Student: The target is a nucleotidyltransferase domain-containing protein from Bacteroidota, possibly just one domain of it: MDTATREYLLAKKEKVSKQFKKVMQELYGERLAKVILYGSYARGDFHEESDIDFLVVLNDESINTFREVKFVNEQINKIVLEWSMAISFVPMNIKRFEKAKTPLLHFIRKEGKIL

The starting binder is a nanobody: QVQLVESGGGLVQAGGSLRLSCAASGNIYSINSMGWYRQTPGSQRELVATIESKGGSLAGNTNYVDSVKGRFTISGDNAKNTVYLQMSSLKPEDTAVYYCNLLFLRVAVFRFTLYWGQGTQVTVSS

Predicted structure:
Amino acid sequence: MDTATREYLLAKKEKVSKQFKKVMQELYGERLAKVILYGSYARGDFHEESDIDFLVVLNDESINTFREVKFVNEQINKIVLEWSMAISFVPMNIKRFEKAKTPLLHFIRKEGKIL
Amino acid sequence: QVQLVESGGGLVQAGGSLRLSCAASGNIYSINSMGWYRQTPGSQRELVATIESKGGSLAGNTNYVDSVKGRFTISGDNAKNTVYLQMSSLKPEDTAVYYCNLLFLRVAVFRFTLYWGQGTQVTVSS
């Protein structure tokens, strides 16, 4: 990937990340604990076809993941359509984020960026 | 896996009309949106028109770039997972490769993914 394309994608990632966080704050309010960027855009080894990976940590005691995806669906669609950039949205309650020892959370704790 | 098959492009005189079609096939559960983008050499792909899903069908909001409003109409056929772009009053500046796209939600991995067609050439001669 050439330098100009990389700089373009990095600028786009910054704008998408800011908009995504703002939208999560608007939708979730006090339920929102943090938004974490992870994956190739957090590491810097992204490609032109890479999605942007977001973990959304919620203060809830428990969550239904499919219900949360349905809840945010319309607003994430708008971001994807505006920027032509694929998004991964993973909701997780704070107890699981703090306690679980999955491969995904290993990478997020190592290289994730709190937004 | 999802496939997008585009058709209906070609050569047309200024002022003429074309109808583009794009059929989505494969494992299609959660179509969020379908639409059309266009691209000229050396430029980024430009959004032309989108139609959003509402209640599981392509019957939600439509959006158009200003340069095509009143001339282009996007519509969906939910039974066929197909979107159409009716282009009227075509101008030479509408000349481009037109790409169908599908915004798909992969629920099992919580991913909002864009799929693209191969593109169909539209050429408007003066």

Where do they meet?

Tutor: The site includes the target's helical stretch from Thr65 to Leu81, the strand from Ile87 to Phe89, and nearby loops. The nanobody engages it mainly through CDR3. Numbering runs sequentially along each chain, without an antibody scheme. All structures and binding changes here are computed, not measured. Each mutant is compared with the parent sequence, the best design up to that point.

Student: Is tryptophan in place of the binder's Leu105 favourable or unfavourable for binding?

Tutor: Unfavourable, by prediction. This CDR3 leucine rests against the target's Val69. The much larger ring may not fit there, but the mutant has no reliable pose to confirm that.

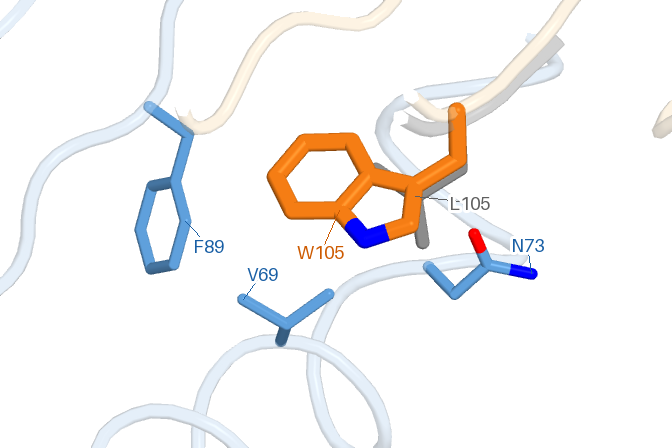
Tryptophan (orange) in place of Leu105 (gray), with the target's Val69, Asn73 and Phe89 (blue). Only one of the repeated predictions is pictured each time, with dashes for its possible hydrogen bonds; a bond that most other predictions lack is treated as absent in the text.

Student: How does recognition change with glutamine in place of Asn32 together with tyrosine in place of Phe112?

Tutor: Predicted recognition improves greatly. In CDR1, Gln32 keeps the asparagine's hydrogen bonds to the target's Asn73 and Asn77. In CDR3, Tyr112 keeps the phenylalanine's packing against Asn73 and Ile76 and its backbone bond to Ile87, while adding a hydrogen bond to Asn73 and contact with Asn77. The binder's Leu105 loses touch with Val69. The hydroxyl plausibly suits these polar neighbours, but neither mutation can be credited alone. Both enter the parent sequence.

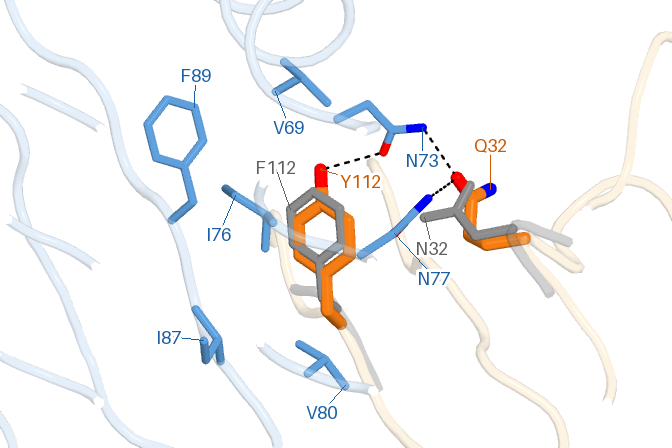
Glutamine in place of Asn32 and tyrosine in place of Phe112, with target residues including Asn73, Ile76 and Asn77.

Student: Does tryptophan in place of Tyr112 make a weaker or stronger partner?

Tutor: Stronger, the prediction suggests. It keeps the tyrosine's contacts, reaches the target's Val69, Val80 and Phe89, and adds a hydrogen bond to Asn77. A broad ring with a polar NH seems well matched to this mix of hydrophobic side chains and amides. Trp112 is carried forward.

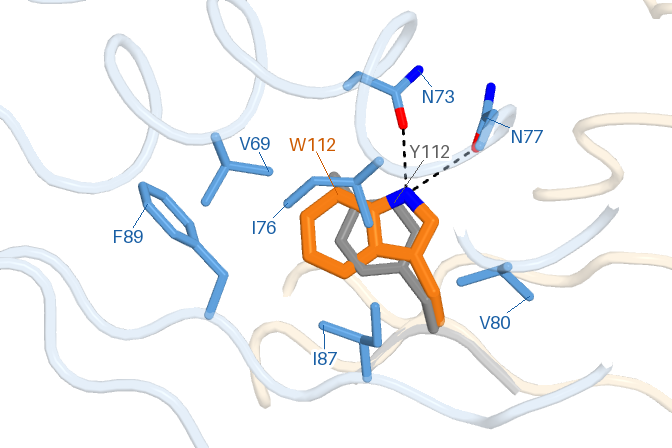
Tryptophan in place of Tyr112, with target residues including Val69, Asn73, Asn77, Val80 and Phe89.

Student: Is the effect of aspartate in place of Ser57 positive, negative or null?

Tutor: Essentially null for predicted affinity. Neither residue at this CDR2 position makes lasting contact with the target, so the charge presumably faces solvent. Serine stays.

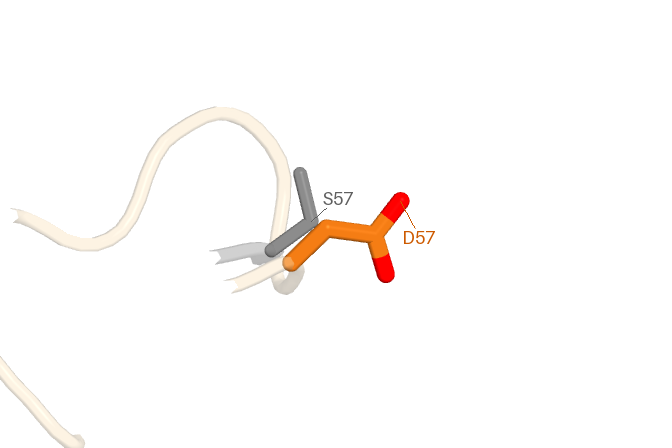
Aspartate in place of Ser57, with no target residue near enough to draw.

Student: Does binding survive arginine in place of Leu103 intact?

Tutor: No, it is predicted to weaken sharply. This CDR3 leucine lies against the target's Asn77, Val80 and Leu81. Arginine retains only Val80 and Leu81, and the binder's Trp112 loses its hydrogen bond to Asn77. A long, charged side chain probably fits this largely hydrophobic spot poorly.

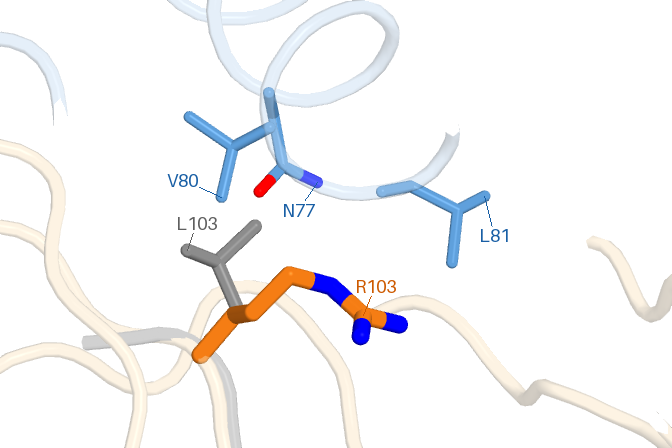
Arginine in place of Leu103, with the target's Asn77, Val80 and Leu81.

Student: Does phenylalanine in place of Leu114 give a stronger binder?

Tutor: No, a weaker one in the model. Either residue at this CDR3 position touches the target's Val80 and Ser84, so the contacts leave the loss unexplained.

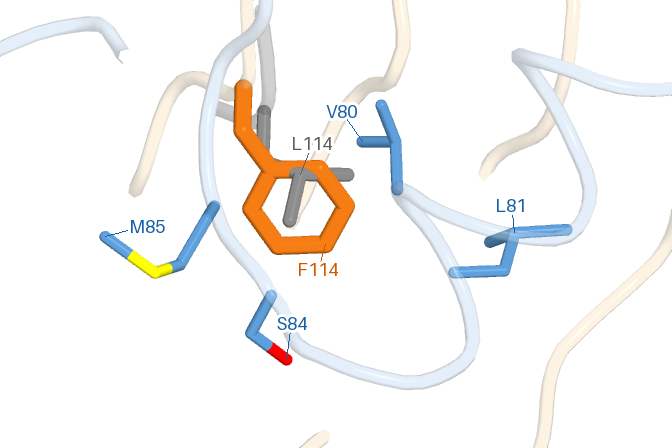
Phenylalanine in place of Leu114, with the target's Val80, Leu81, Ser84 and Met85.

Student: State whether glycine in place of Arg111 is favourable or unfavourable.

Tutor: Unfavourable for computed binding. This CDR3 arginine lies against the target's Asp51 and forms a salt bridge with it. Glycine only grazes Ile87 and Ser88, so losing the charge pair is the likely cost.

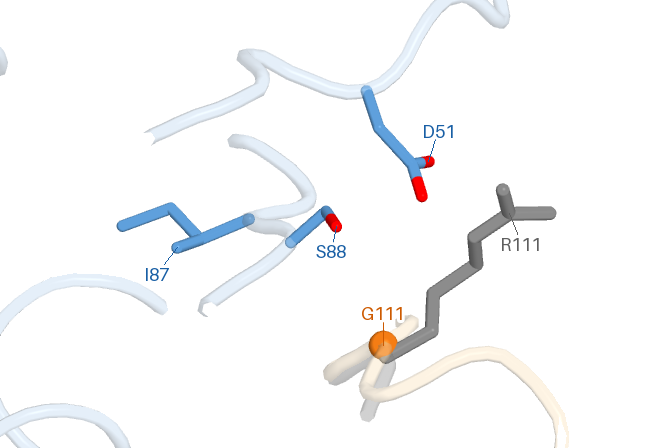
Glycine in place of Arg111, with the target's Asp51, Ile87 and Ser88.

Student: Help me understand what isoleucine in place of Thr50 does to recognition.

Tutor: Recognition is expected to suffer. Both residues at this CDR2 position meet the target's Leu81, but in the mutant the framework's Gln44 loses contact with the target's Tyr8. The larger side chain may nudge the nanobody's seating.

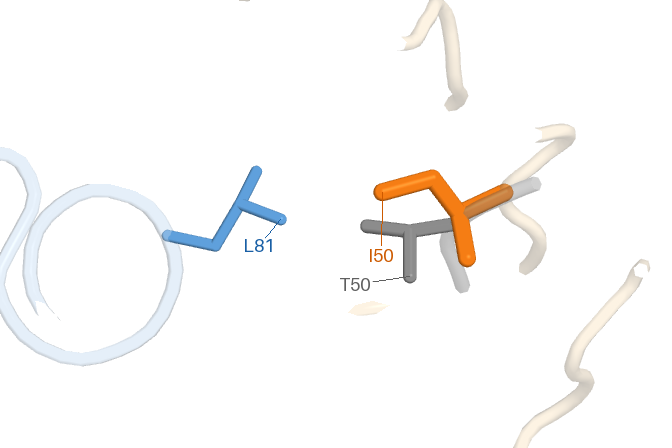
Isoleucine in place of Thr50, with the target's Leu81.

Student: With phenylalanine in place of Leu103, is the nanobody a weaker or stronger partner?

Tutor: Much weaker, as modelled. The ring touches the target's Asn77, Val80 and Leu81, just as leucine does, so contacts alone don't explain it. With arginine also faring badly, I infer that size and shape matter here beyond hydrophobicity.

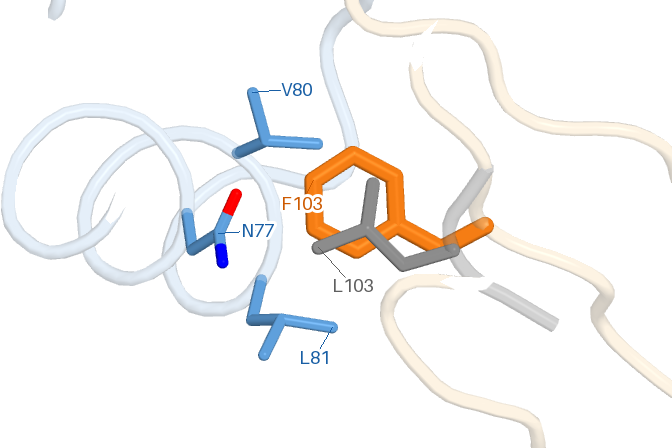
Phenylalanine in place of Leu103, with the target's Asn77, Val80 and Leu81.

Student: Is the effect of arginine in place of Trp112 positive, negative or null?

Tutor: Strongly negative for predicted affinity. Arginine preserves the hydrogen bonds to the target's Asn73, Asn77 and Ile87, but its packing shrinks to Ile76 and Val80. The binder's Glu52 also comes near the target's Glu74, pairing like charges. Hydrogen bonds apparently cannot substitute for the ring's broad surface.

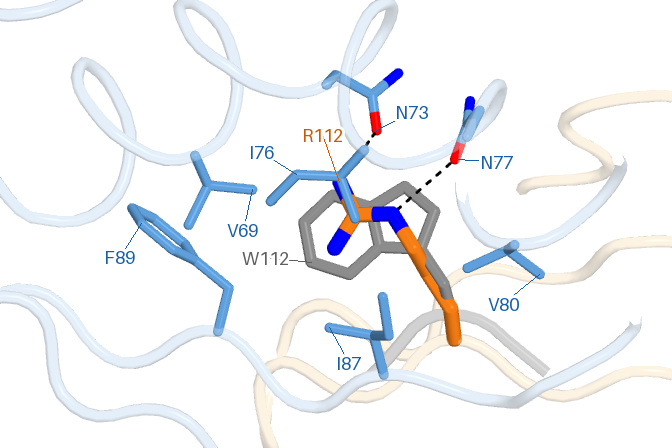
Arginine in place of Trp112, with target residues including Asn73, Ile76, Asn77 and Val80.

Student: Does binding come through intact with glycine in place of Val107?

Tutor: No, modelled binding weakens. This CDR3 valine sits against the target's Phe66, which glycine hardly reaches. That exposed ring seems to need a hydrophobic partner.

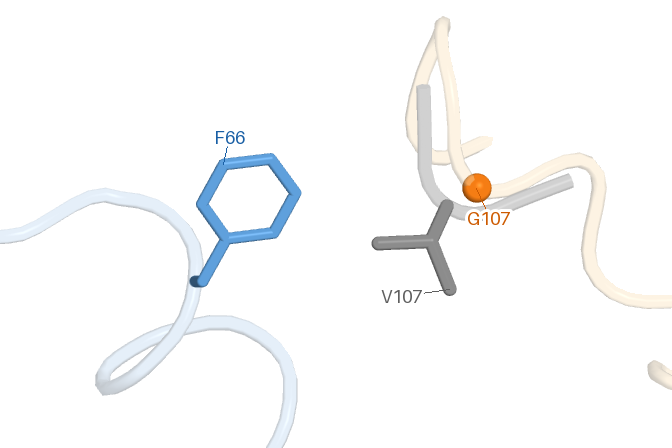
Glycine in place of Val107, with the target's Phe66.

Student: Is a mutant with methionine in place of Thr50 and phenylalanine in place of Trp112 a stronger binder?

Tutor: No, it is predicted to be far weaker. In the parent sequence, Thr50 touches the target's Leu81 and Trp112 spans helix and strand. Phenylalanine is smaller and lacks the ring NH, but with no trustworthy pose and simultaneous mutations, the loss cannot be assigned to either.

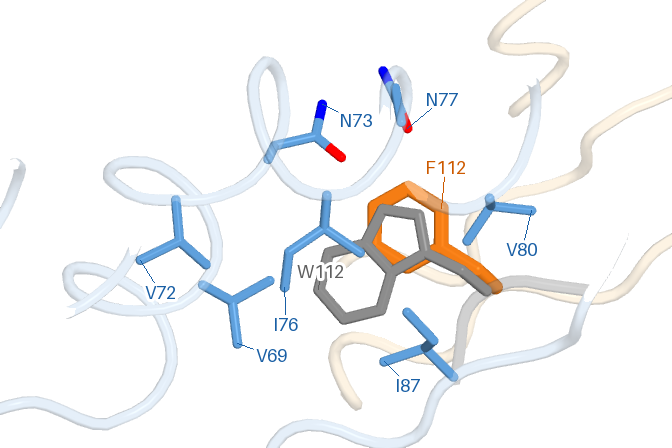
Phenylalanine in place of Trp112, laid onto the parent's pose, with target residues including Asn73, Ile76 and Asn77.

Student: Is tryptophan in place of Leu103 favourable or unfavourable?

Tutor: Highly unfavourable for predicted binding. It keeps the target's Val80 and Leu81, but trades Asn77 for Ser84, Met85 and Ala86. Meanwhile the binder's Leu114 loses Val80 and Ser84. The ring appears to crowd out its neighbour, again suggesting room for something leucine-sized.

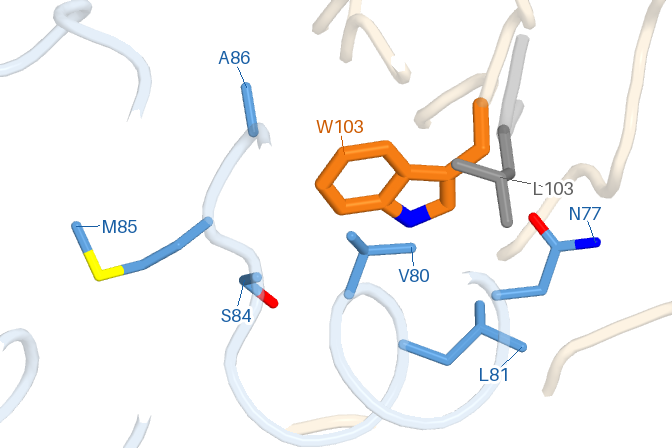
Tryptophan in place of Leu103, with target residues including Val80, Leu81, Ser84, Met85 and Ala86.

Student: I wonder how isoleucine in place of Val107 affects recognition.

Tutor: It looks essentially the same in the prediction. Isoleucine keeps the target's Phe66 and also reaches Val69, without evident benefit. Valine seems to supply enough hydrophobic surface, and it stays.

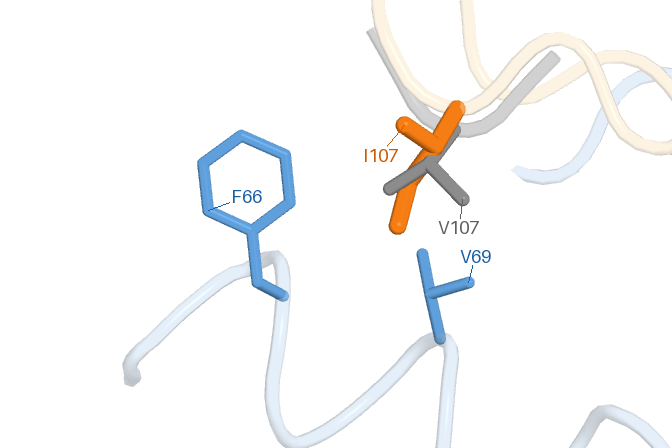
Isoleucine in place of Val107, with the target's Phe66 and Val69.

Student: Does valine in place of Trp112 make a weaker or stronger partner?

Tutor: Far weaker, it appears from the model. Valine holds the backbone bond to the target's Ile87 and touches Ile76, Asn77 and Val80, but gives up Val69, Asn73, Phe89 and the side-chain hydrogen bonds. The binder's Gln32 also loses its bond to Asn73. A small hydrophobic group probably leaves this space underfilled.

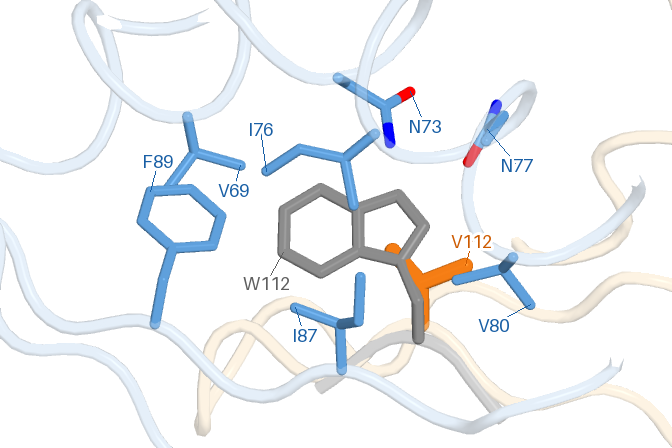
Valine in place of Trp112, with target residues including Val69, Asn73, Ile76, Val80 and Phe89.

Student: Is the effect of glycine in place of Phe110 positive, negative or null?

Tutor: Positive for predicted affinity. This CDR3 position gives up its ring's contacts with the target's Thr65 and Val69 but keeps its backbone hydrogen bond to Phe89. The binder's Leu105 and Val107 now reach Val69, and Leu114 reaches Met85. Arg111 stops packing against Asp51 but retains the salt bridge. Removing the ring may let the loop settle more snugly. Gly110 is kept.

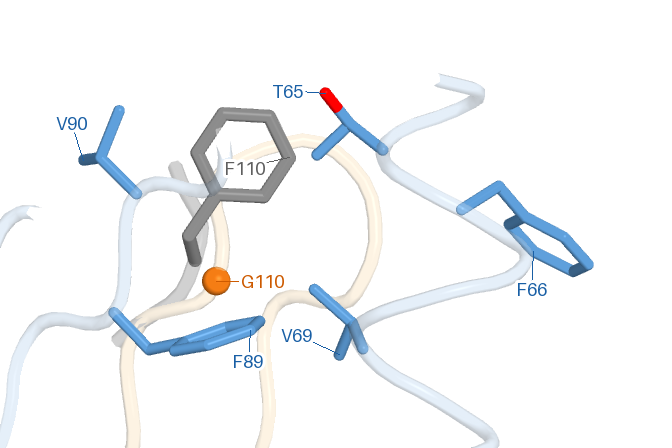
Glycine in place of Phe110, with target residues including Thr65, Val69 and Phe89.

Student: Which design is best overall?

Tutor: The one carrying Gln32, Gly110 and Trp112: QVQLVESGGGLVQAGGSLRLSCAASGNIYSIQSMGWYRQTPGSQRELVATIESKGGSLAGNTNYVDSVKGRFTISGDNAKNTVYLQMSSLKPEDTAVYYCNLLFLRVAVGRWTLYWGQGTQVTVSS

It is predicted to bind far better than the starting nanobody, with moderate confidence in the interface.

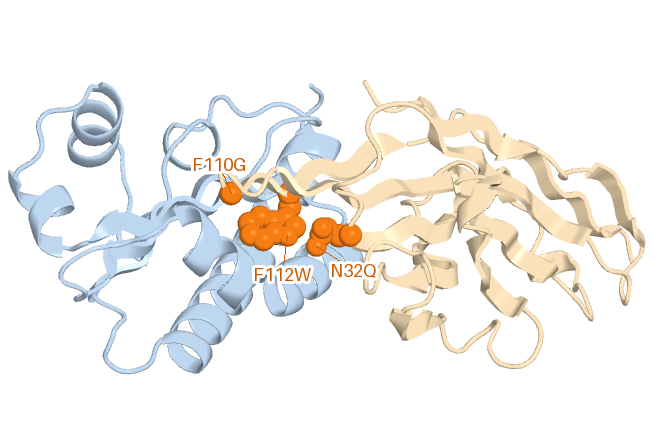
The final complex, target pale blue and binder pale orange, with side chains that differ from the start as orange spheres.

Student: So what does this target want from a binder?

Tutor: The predictions favour a CDR3 that bonds backbone to backbone with the target's Ile87 and Phe89 while covering the adjacent helix. At binder position 112, they favour tryptophan, for broad packing plus hydrogen bonds to Asn73 and Asn77. They prefer leucine at 103 and 114 around the target's Val80, leucine at 105 by Val69, valine or isoleucine at 107 against Phe66, arginine at 111 for Asp51, and glycine over phenylalanine at 110. Outside CDR3, Thr50 suits the target's Leu81, and Gln32 bonds to Asn73, though its separate benefit is unknown. The predictions argue against large rings at 103, 105 or 114, arginine at 103 or 112, isoleucine at 50, and shrinking the side chains at 107, 111 or 112.